A binder for this site on the AraC-type DNA-binding protein from Prevotella sp. tc2-28 has to cover a mostly helical surface where methionines and aromatic rings lie among polar and charged side chains. The chemical problem is to bury the greasy parts without leaving polar groups cut off from both water and a partner.

Target: MCICTHKLSINCNMFSLVPIHFTEHHDVGFYASQLCITPRYLSQIAREVSGRTVVDYINQMLLMETSYLLQQTSLPIADIAVRLHFSETASLTRFFTRMKGVNPREFRKGR

Starting design, a 64-residue minibinder: QFFSNMSSPEYRELKEEFERAVDAGDARKLLRVWRRAYEIMGPDDFIEFMGETFPRFMEIVFNQ

Predicted starting complex, target first:
Amino acid sequence: MCICTHKLSINCNMFSLVPIHFTEHHDVGFYASQLCITPRYLSQIAREVSGRTVVDYINQMLLMETSYLLQQTSLPIADIAVRLHFSETASLTRFFTRMKGVNPREFRKGR
Amino acid sequence: QFFSNMSSPEYRELKEEFERAVDAGDARKLLRVWRRAYEIMGPDDFIEFMGETFPRFMEIVFNQ
């Protein structure tokens, strides 16, 4: 379903979609398609309105959810990767290490 | 900025729950509030709710 294309509505609509879909859809292309605009235009709007890219928001949401699951559950890292729709455990590990500076196993142990 | 013309008791309840989740730093509760809002609000009402709550959430998330 396509949503309104006004710049402020587009930005608010994007922020409405990210919290709902971020665990299943990590790419800006999904969100742009839901809004019936190009990924380039969506990224332009996000920067103009908020000063941050759509990818920044998606990654912060994924980081937050990953950190929560590492700290508050005993789920194996592989199961976290499946739950958050990373293509493989290594993809989650690389993402988390890039964002937090420590791998998921060390984060869970030291936190 | 959204105002009290979002007058539904459900809006007020969700906003209050959002504020409590922010105060507690409970990421899963924050997301649950938004998912519940998405399910029960019409599209325009949900956009208004997100416009009020999302900047506050992102300030906290990017300051963590």
């Amino acid at each position: 379903m396509c949503i309104c294309t006004h710049k402020l509505s587009i930005n608010c609509n994007m922020f409405s979609l990210v919290p709902i879909h971020f665990t299943e859809h990590h790419d800006v292309g999904f969100y742009a398609s839901q809004l019936c605009i190009t990924p380039r235009y969506l990224s332009q709007i996000a920067r103009e309105v908020s000063g941050r890219t759509v990818v920044d928001y998606i990654n912060q949401m994924l980081l937050m959810e990953t950190s929560y699951l590492l700290q508050q559950t005993s789920l194996p890292i592989a199961d976290i990767a499946v739950r958050l729709h990373f293509s493989e455990t290594a993809s989650l590990t690389r993402f988390f290490t890039r964002m937090k500076g420590v791998n998921p196993r060390e984060f869970r142990k030291g936190r | 900025q959204f105002f009290s013309n979002m007058s539904s008791p459900e809006y007020r309840e969700l906003k209050e729950e959002f504020e409590r989740a922010v105060d507690a730093g409970d990421a899963r509760k924050l997301l649950r509030v938004w998912r519940r809002a998405y399910e029960i609000m019409g599209p325009d009402d949900f956009i208004e709710f997100m416009g009020e709550t999302f900047p506050r959430f992102m300030e906290i998330v990017f300051n963590q």

The binder meets the target through its helices 3 and 4. Each mutant is built on the best design so far, the incumbent, and compared with it. All structures and outcomes here are model predictions, not experimental results.

## Mutant 1: A27V and F46K

Bearing A27V and F46K, the binder is predicted to bind with about the same strength. In the incumbent, Ala27 on helix 3 touches target Met64, and Phe46 on helix 4 rests against target Ser16. The mutant cannot be placed reliably on the target, so what valine and lysine do there is unknown. Neither edit is kept.

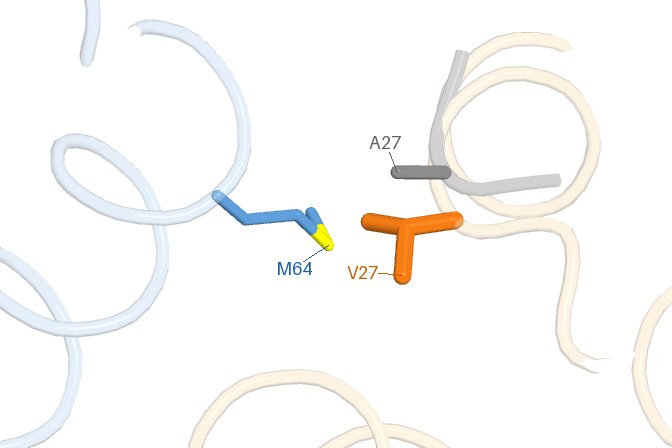
A27V near target Met64, with the mutant laid onto the earlier pose, the old side chain in gray, the new one in orange and the target residue in blue. The close-ups each come from a single predicted structure, whose polar contacts are dashed; only those that persist from model to model count as bonds in the text.

## Mutant 2: F46S

So, F46S versus the incumbent: they are expected to bind about equally. Serine removes the ring that lies against target Ser16, which may mean that this contact adds little in the starting design. The mutant's pose is uncertain, though, so that reading is tentative. Phe46 stays.

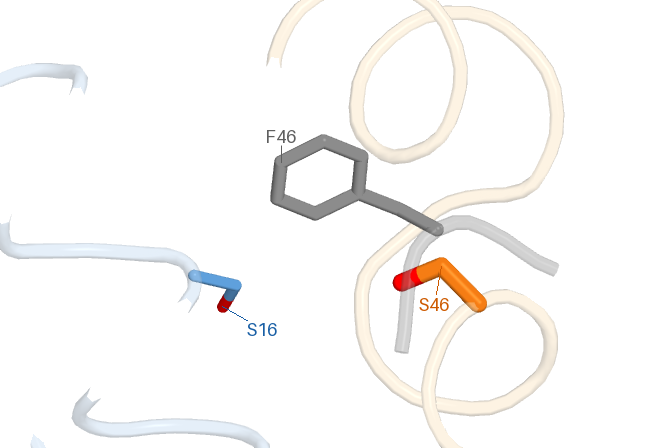
F46S beside target Ser16.

## Mutant 3: F62W

Predicted affinity for the F62W mutant goes up. On helix 4, Trp62 meets the same target residues as phenylalanine: Arg52, Asp56, Tyr57 and Gln60. The larger, somewhat more polar indole plausibly covers this mixed patch better. Binder Phe54 also gains contact with target Met61, and binder Met58 with target Gln60. F62W is carried forward.

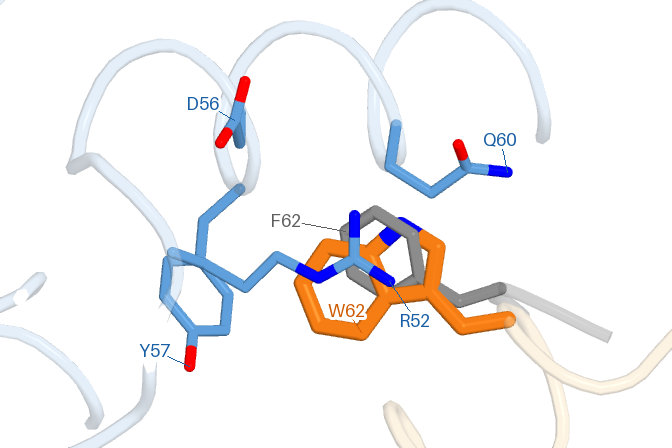
F62W among target Arg52, Asp56, Tyr57 and Gln60.

## Mutant 4: R28Y

When R28Y is introduced, the modelled complex is weaker. Arg28, on binder helix 3, forms a salt bridge with target Glu65 and lies against target Tyr68. Tyrosine keeps the Tyr68 contact but has no positive charge to offer the glutamate, which probably accounts for the loss. Arg28 stays.

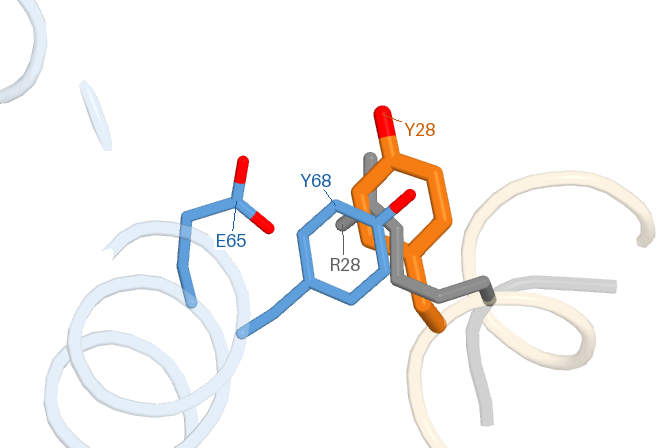
R28Y with target Glu65 and Tyr68.

## Mutant 5: R28I and F57L

Against the incumbent, R28I with F57L is predicted to lose by a wide margin. Isoleucine cannot replace Arg28's salt bridge to target Glu65, and leucine shrinks the helix 4 side chain that covers target Met64. With no trustworthy pose and neither edit tested alone, the blame cannot be divided. Both are dropped.

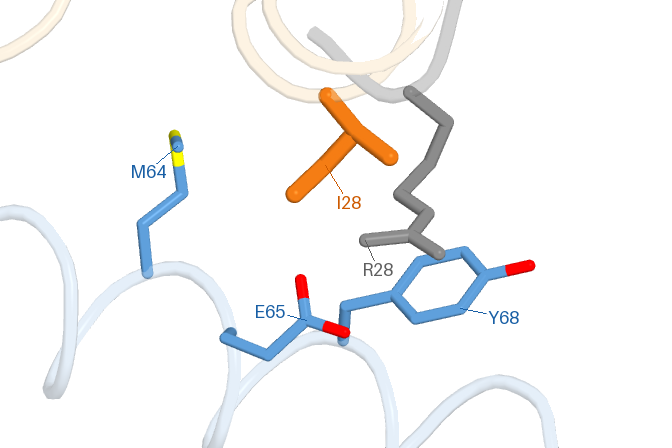
R28I with target Met64, Glu65 and Tyr68.

## Mutant 6: Y38H

Bearing Y38H, the binder is predicted to bind more strongly. This helix 3 position touches target Ile20 with either ring, so its own contacts do not explain the gain. Elsewhere, binder Phe54 picks up target Val18 and binder Met58 picks up target Met61, while binder Trp62 leaves target Gln60. Y38H joins F62W in the incumbent.

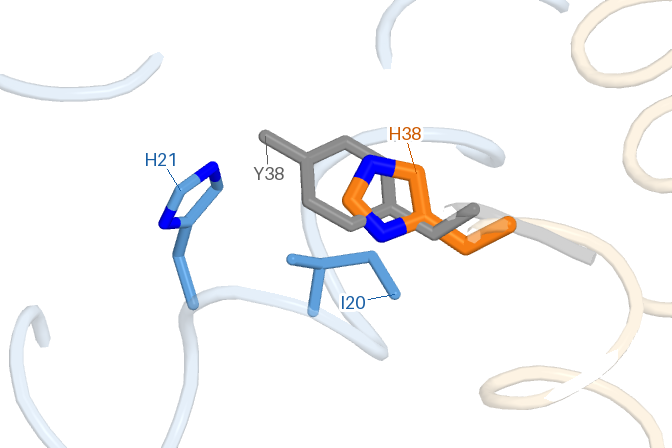
Y38H beside target Ile20 and His21.

## Mutant 7: R28Y

So, R28Y versus the updated incumbent: the mutant is computed to bind more weakly. Tyr28 again keeps target Tyr68 and gives up the salt bridge to target Glu65. New contacts from binder Leu31 to target Phe22 and from binder Trp62 to target Gln60 apparently do not compensate. The edit is discarded.

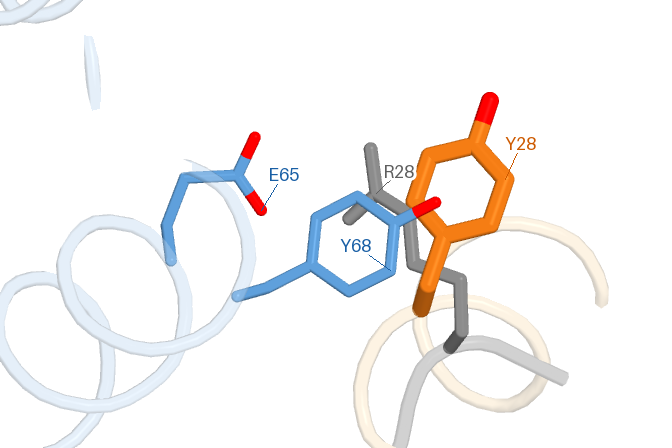
R28Y next to target Glu65 and Tyr68.

## Mutant 8: V61L

Predicted affinity for the V61L mutant goes down. Val61 on helix 4 touches target Gln60; the longer leucine reaches target Met64 as well, and binder Trp62 regains Gln60. These contacts do not explain the loss, a reminder that touching more of the target need not mean fitting it better. The incumbent is unchanged.

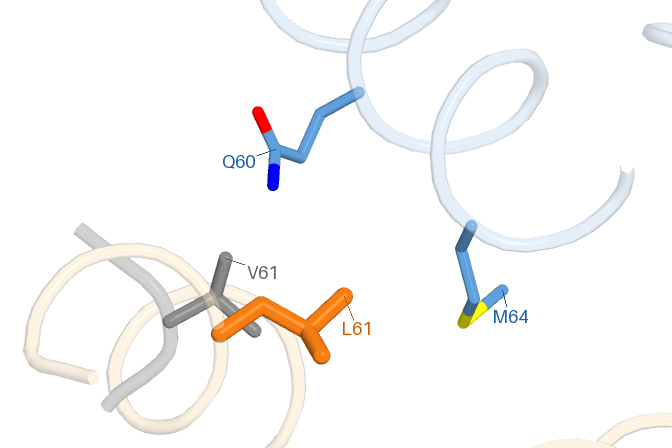
V61L with target Gln60 and Met64.

## Mutant 9: I47S

When I47S is introduced, the predicted complex is weaker. Ile47 on helix 4 sits against target Cys12 and Asn13, and serine trades that packing for a hydrogen bond to Asn13. Since both partners could already bond to water, the new bond probably earns less than the nonpolar burial it replaces. Ile47 stays.

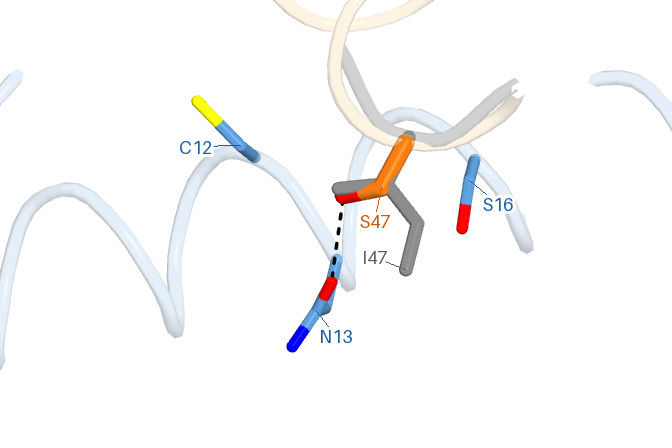
I47S near target Cys12, Asn13 and Ser16.

## Mutant 10: R28Y and V61L

Against the incumbent, R28Y with V61L is expected to lose heavily. Tyr28 lacks the salt bridge to target Glu65, and Leu61 only grazes target Gln60. Despite some new packing elsewhere, binder Ile47, Phe54 and Met58 lose target Asn13, Val18 and Met61, respectively. Each edit is unfavorable alone in this incumbent, and their costs seem to accumulate. Neither is kept.

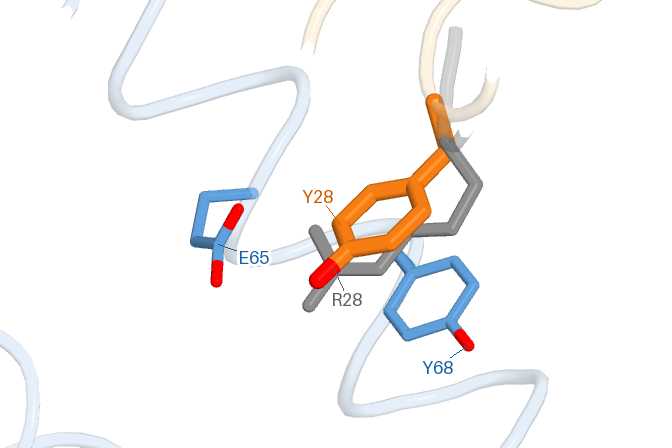
R28Y alongside target Glu65 and Tyr68.

## Mutant 11: F54I and V61L

Bearing F54I and V61L, the binder is predicted to bind more strongly, in a shifted pose. On helix 4, Phe54 spans target Phe15, Val18, Pro19, Tyr57 and Met61, whereas the smaller Ile54 sits on Cys12 and Phe15. Where Val61 meets only target Gln60, Leu61 also reaches Tyr57, Met61 and Met64.

Helix 3 engages differently too. Binder Arg28 gains target Met64 and binder Leu31 gains target Pro19 and Met61, while binder Trp34 leaves Pro19. Target Ile20 loses touch with binder His38 and Phe46.

Since V61L alone is unfavorable, one reading is that removing the bulky ring lets the binder settle where leucine fits. F54I is not tested alone, so the credit belongs to the pair, and both are carried forward.

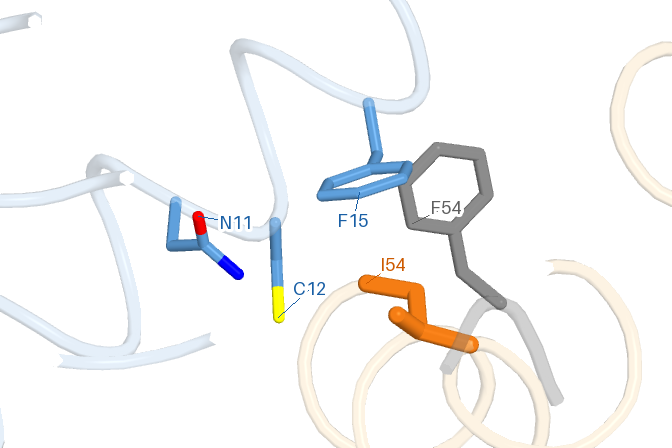
F54I near target Asn11, Cys12 and Phe15, with the old binder laid onto the new pose.

## Mutant 12: E19D and E48A

So, E19D with E48A versus the incumbent: predicted binding is far weaker. Neither binder position, 19 on helix 2 or 48 on helix 4, has a steady target contact before or after. Binder Phe57 loses target Phe15 and binder Met58 loses target Ser50, which suggests an indirect effect but does not explain its size. Both glutamates stay.

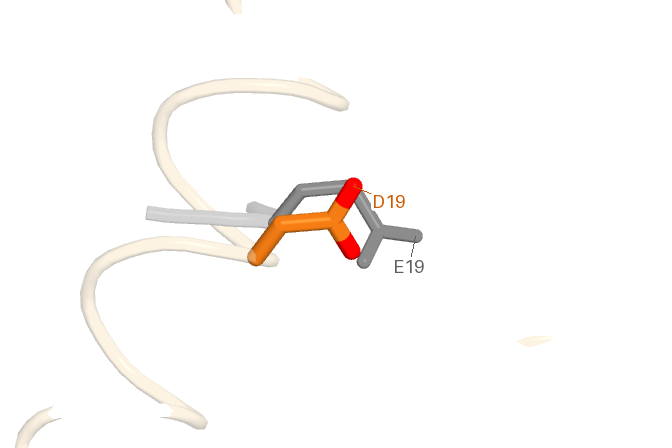
E19D, with no target residue close enough to be drawn.

## Mutant 13: F46N and L61I

Predicted affinity for the mutant with F46N and L61I drops sharply. Asn46 only brushes target Ser16, where phenylalanine sits snugly. Ile61 keeps target Gln60 but loses Tyr57, Met61 and Met64, and the neighboring packing rearranges. Isoleucine branches closer to the backbone than leucine and may lack the shape to reach them, although F46N could share the blame. Both edits are dropped.

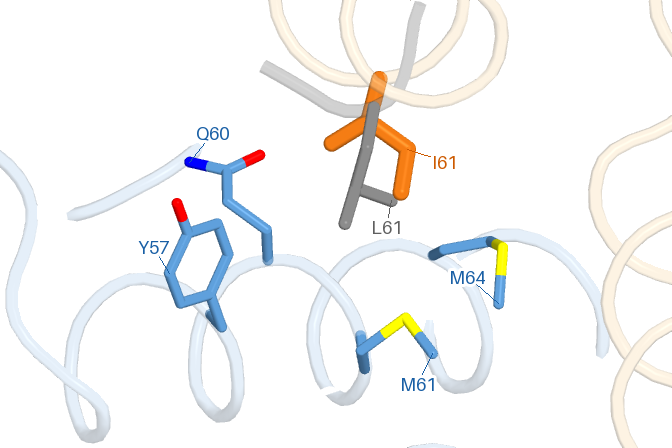
L61I with target Tyr57, Gln60, Met61 and Met64.

## Mutant 14: R28Y

When R28Y is introduced into this incumbent, the modelled complex is much weaker. Arg28 now lies against target Met64 and Tyr68 while pairing with Glu65, so there may be more to lose than before the shift. The mutant has no dependable pose with which to check that idea. Arg28 stays.

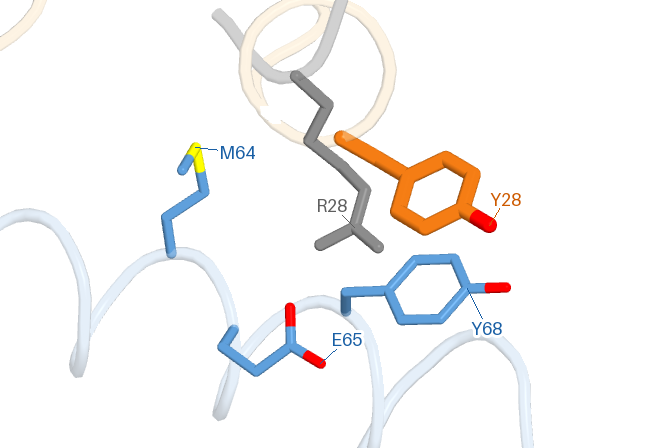
R28Y with target Met64, Glu65 and Tyr68.

## Mutant 15: L31N

Against the incumbent, L31N is predicted to lose badly. Leu31 on helix 3 nestles among target Pro19, Met61 and Met64. Asparagine keeps Pro19 and Met61 but loses Met64, which binder Ala27 now touches. The side chains are similar in size, so the likely problem is burying a polar amide among nonpolar neighbors. Leu31 is retained.

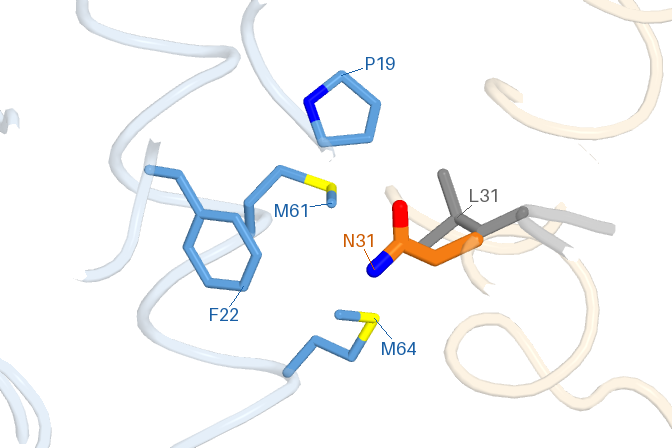
L31N among target Pro19, Phe22, Met61 and Met64.

## Mutant 16: M58L

Bearing M58L, the binder is expected to bind less strongly. Met58 on helix 4 stretches across target Phe15, Ser50 and Arg52. Leucine reaches only Phe15, and binder Phe57 loses its own contact with that ring. Both side chains are hydrophobic, so methionine's length and flexibility seem to be what matters. Met58 stays.

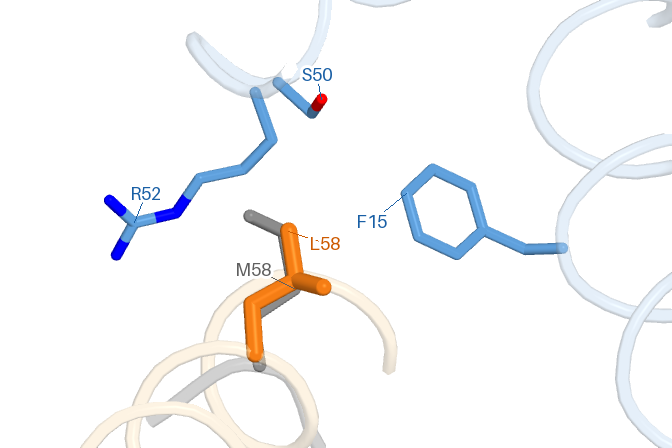
M58L with target Phe15, Ser50 and Arg52.

## Mutant 17: R28Y and M58L

So, R28Y with M58L versus the incumbent: computed binding is far weaker. Tyr28 keeps target Tyr68 but loses Met64 and the Glu65 salt bridge, while Leu58 falls short of target Ser50 and Arg52. Other packing moves toward target Pro19 and Ile20 and away from Phe15, Ser16 and Met64. The result fits the cost of each edit alone, and neither is kept.

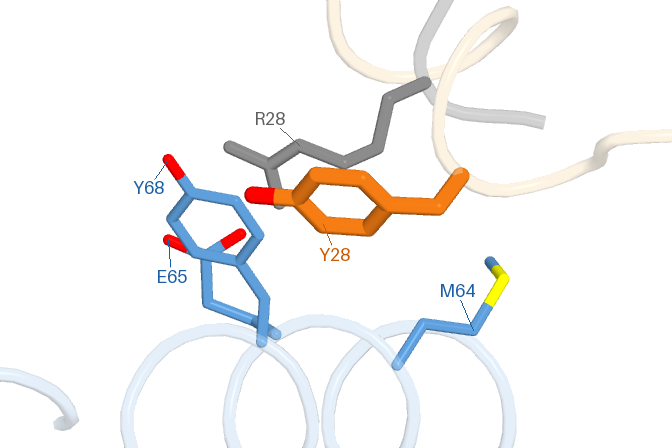
R28Y beside target Met64, Glu65 and Tyr68.

## The resulting design

The best design overall is mutant 11, which carries Y38H, F54I, V61L and F62W. It is predicted to bind far better than the start, and its interface is modelled with confidence.

Final sequence: QFFSNMSSPEYRELKEEFERAVDAGDARKLLRVWRRAHEIMGPDDFIEFMGETIPRFMEILWNQ

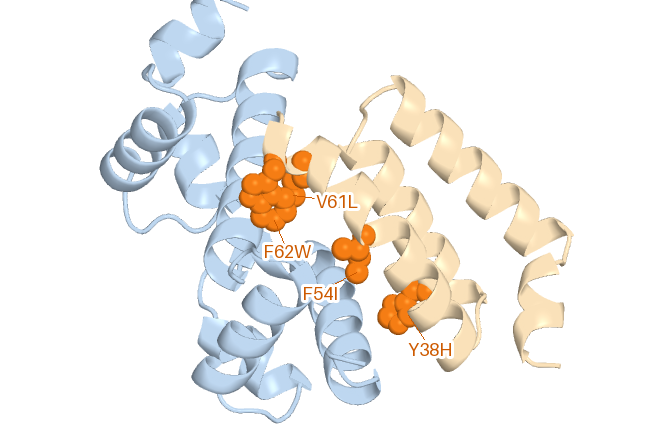
The whole final complex, with the target in pale blue, the binder in pale orange and the side chains that differ from the start as orange spheres.

## What this target wants

The predictions favor a hydrophobic binding face backed by a well-placed positive charge. On binder helix 3, that means arginine at 28 to pair with target Glu65, and a nonpolar leucine at 31 against target Pro19, Met61 and Met64. Histidine at 38 is favored when introduced, although it makes no contact in the final pose.

On helix 4, they favor isoleucine at 47 against target Cys12, a long, flexible methionine at 58 reaching target Ser50 and Arg52, and tryptophan at 62 over target Arg52, Asp56, Tyr57 and Gln60. Binder Ile54 and Leu61 are best treated as a pair. Binder Trp34, Met50 and Phe57 help surround target Phe15, and binder Gln64 hydrogen-bonds to target Gln60 and the backbone of Met64, but no mutant isolates their contributions.

The predictions argue against removing the charge at 28, putting polar side chains at 31 or 47, shortening 58, or using Leu61 while Phe54 remains. The combination of F46N and L61I also fares poorly. Even positions away from the target deserve care, since E19D with E48A brings a large predicted loss without either residue holding a steady contact.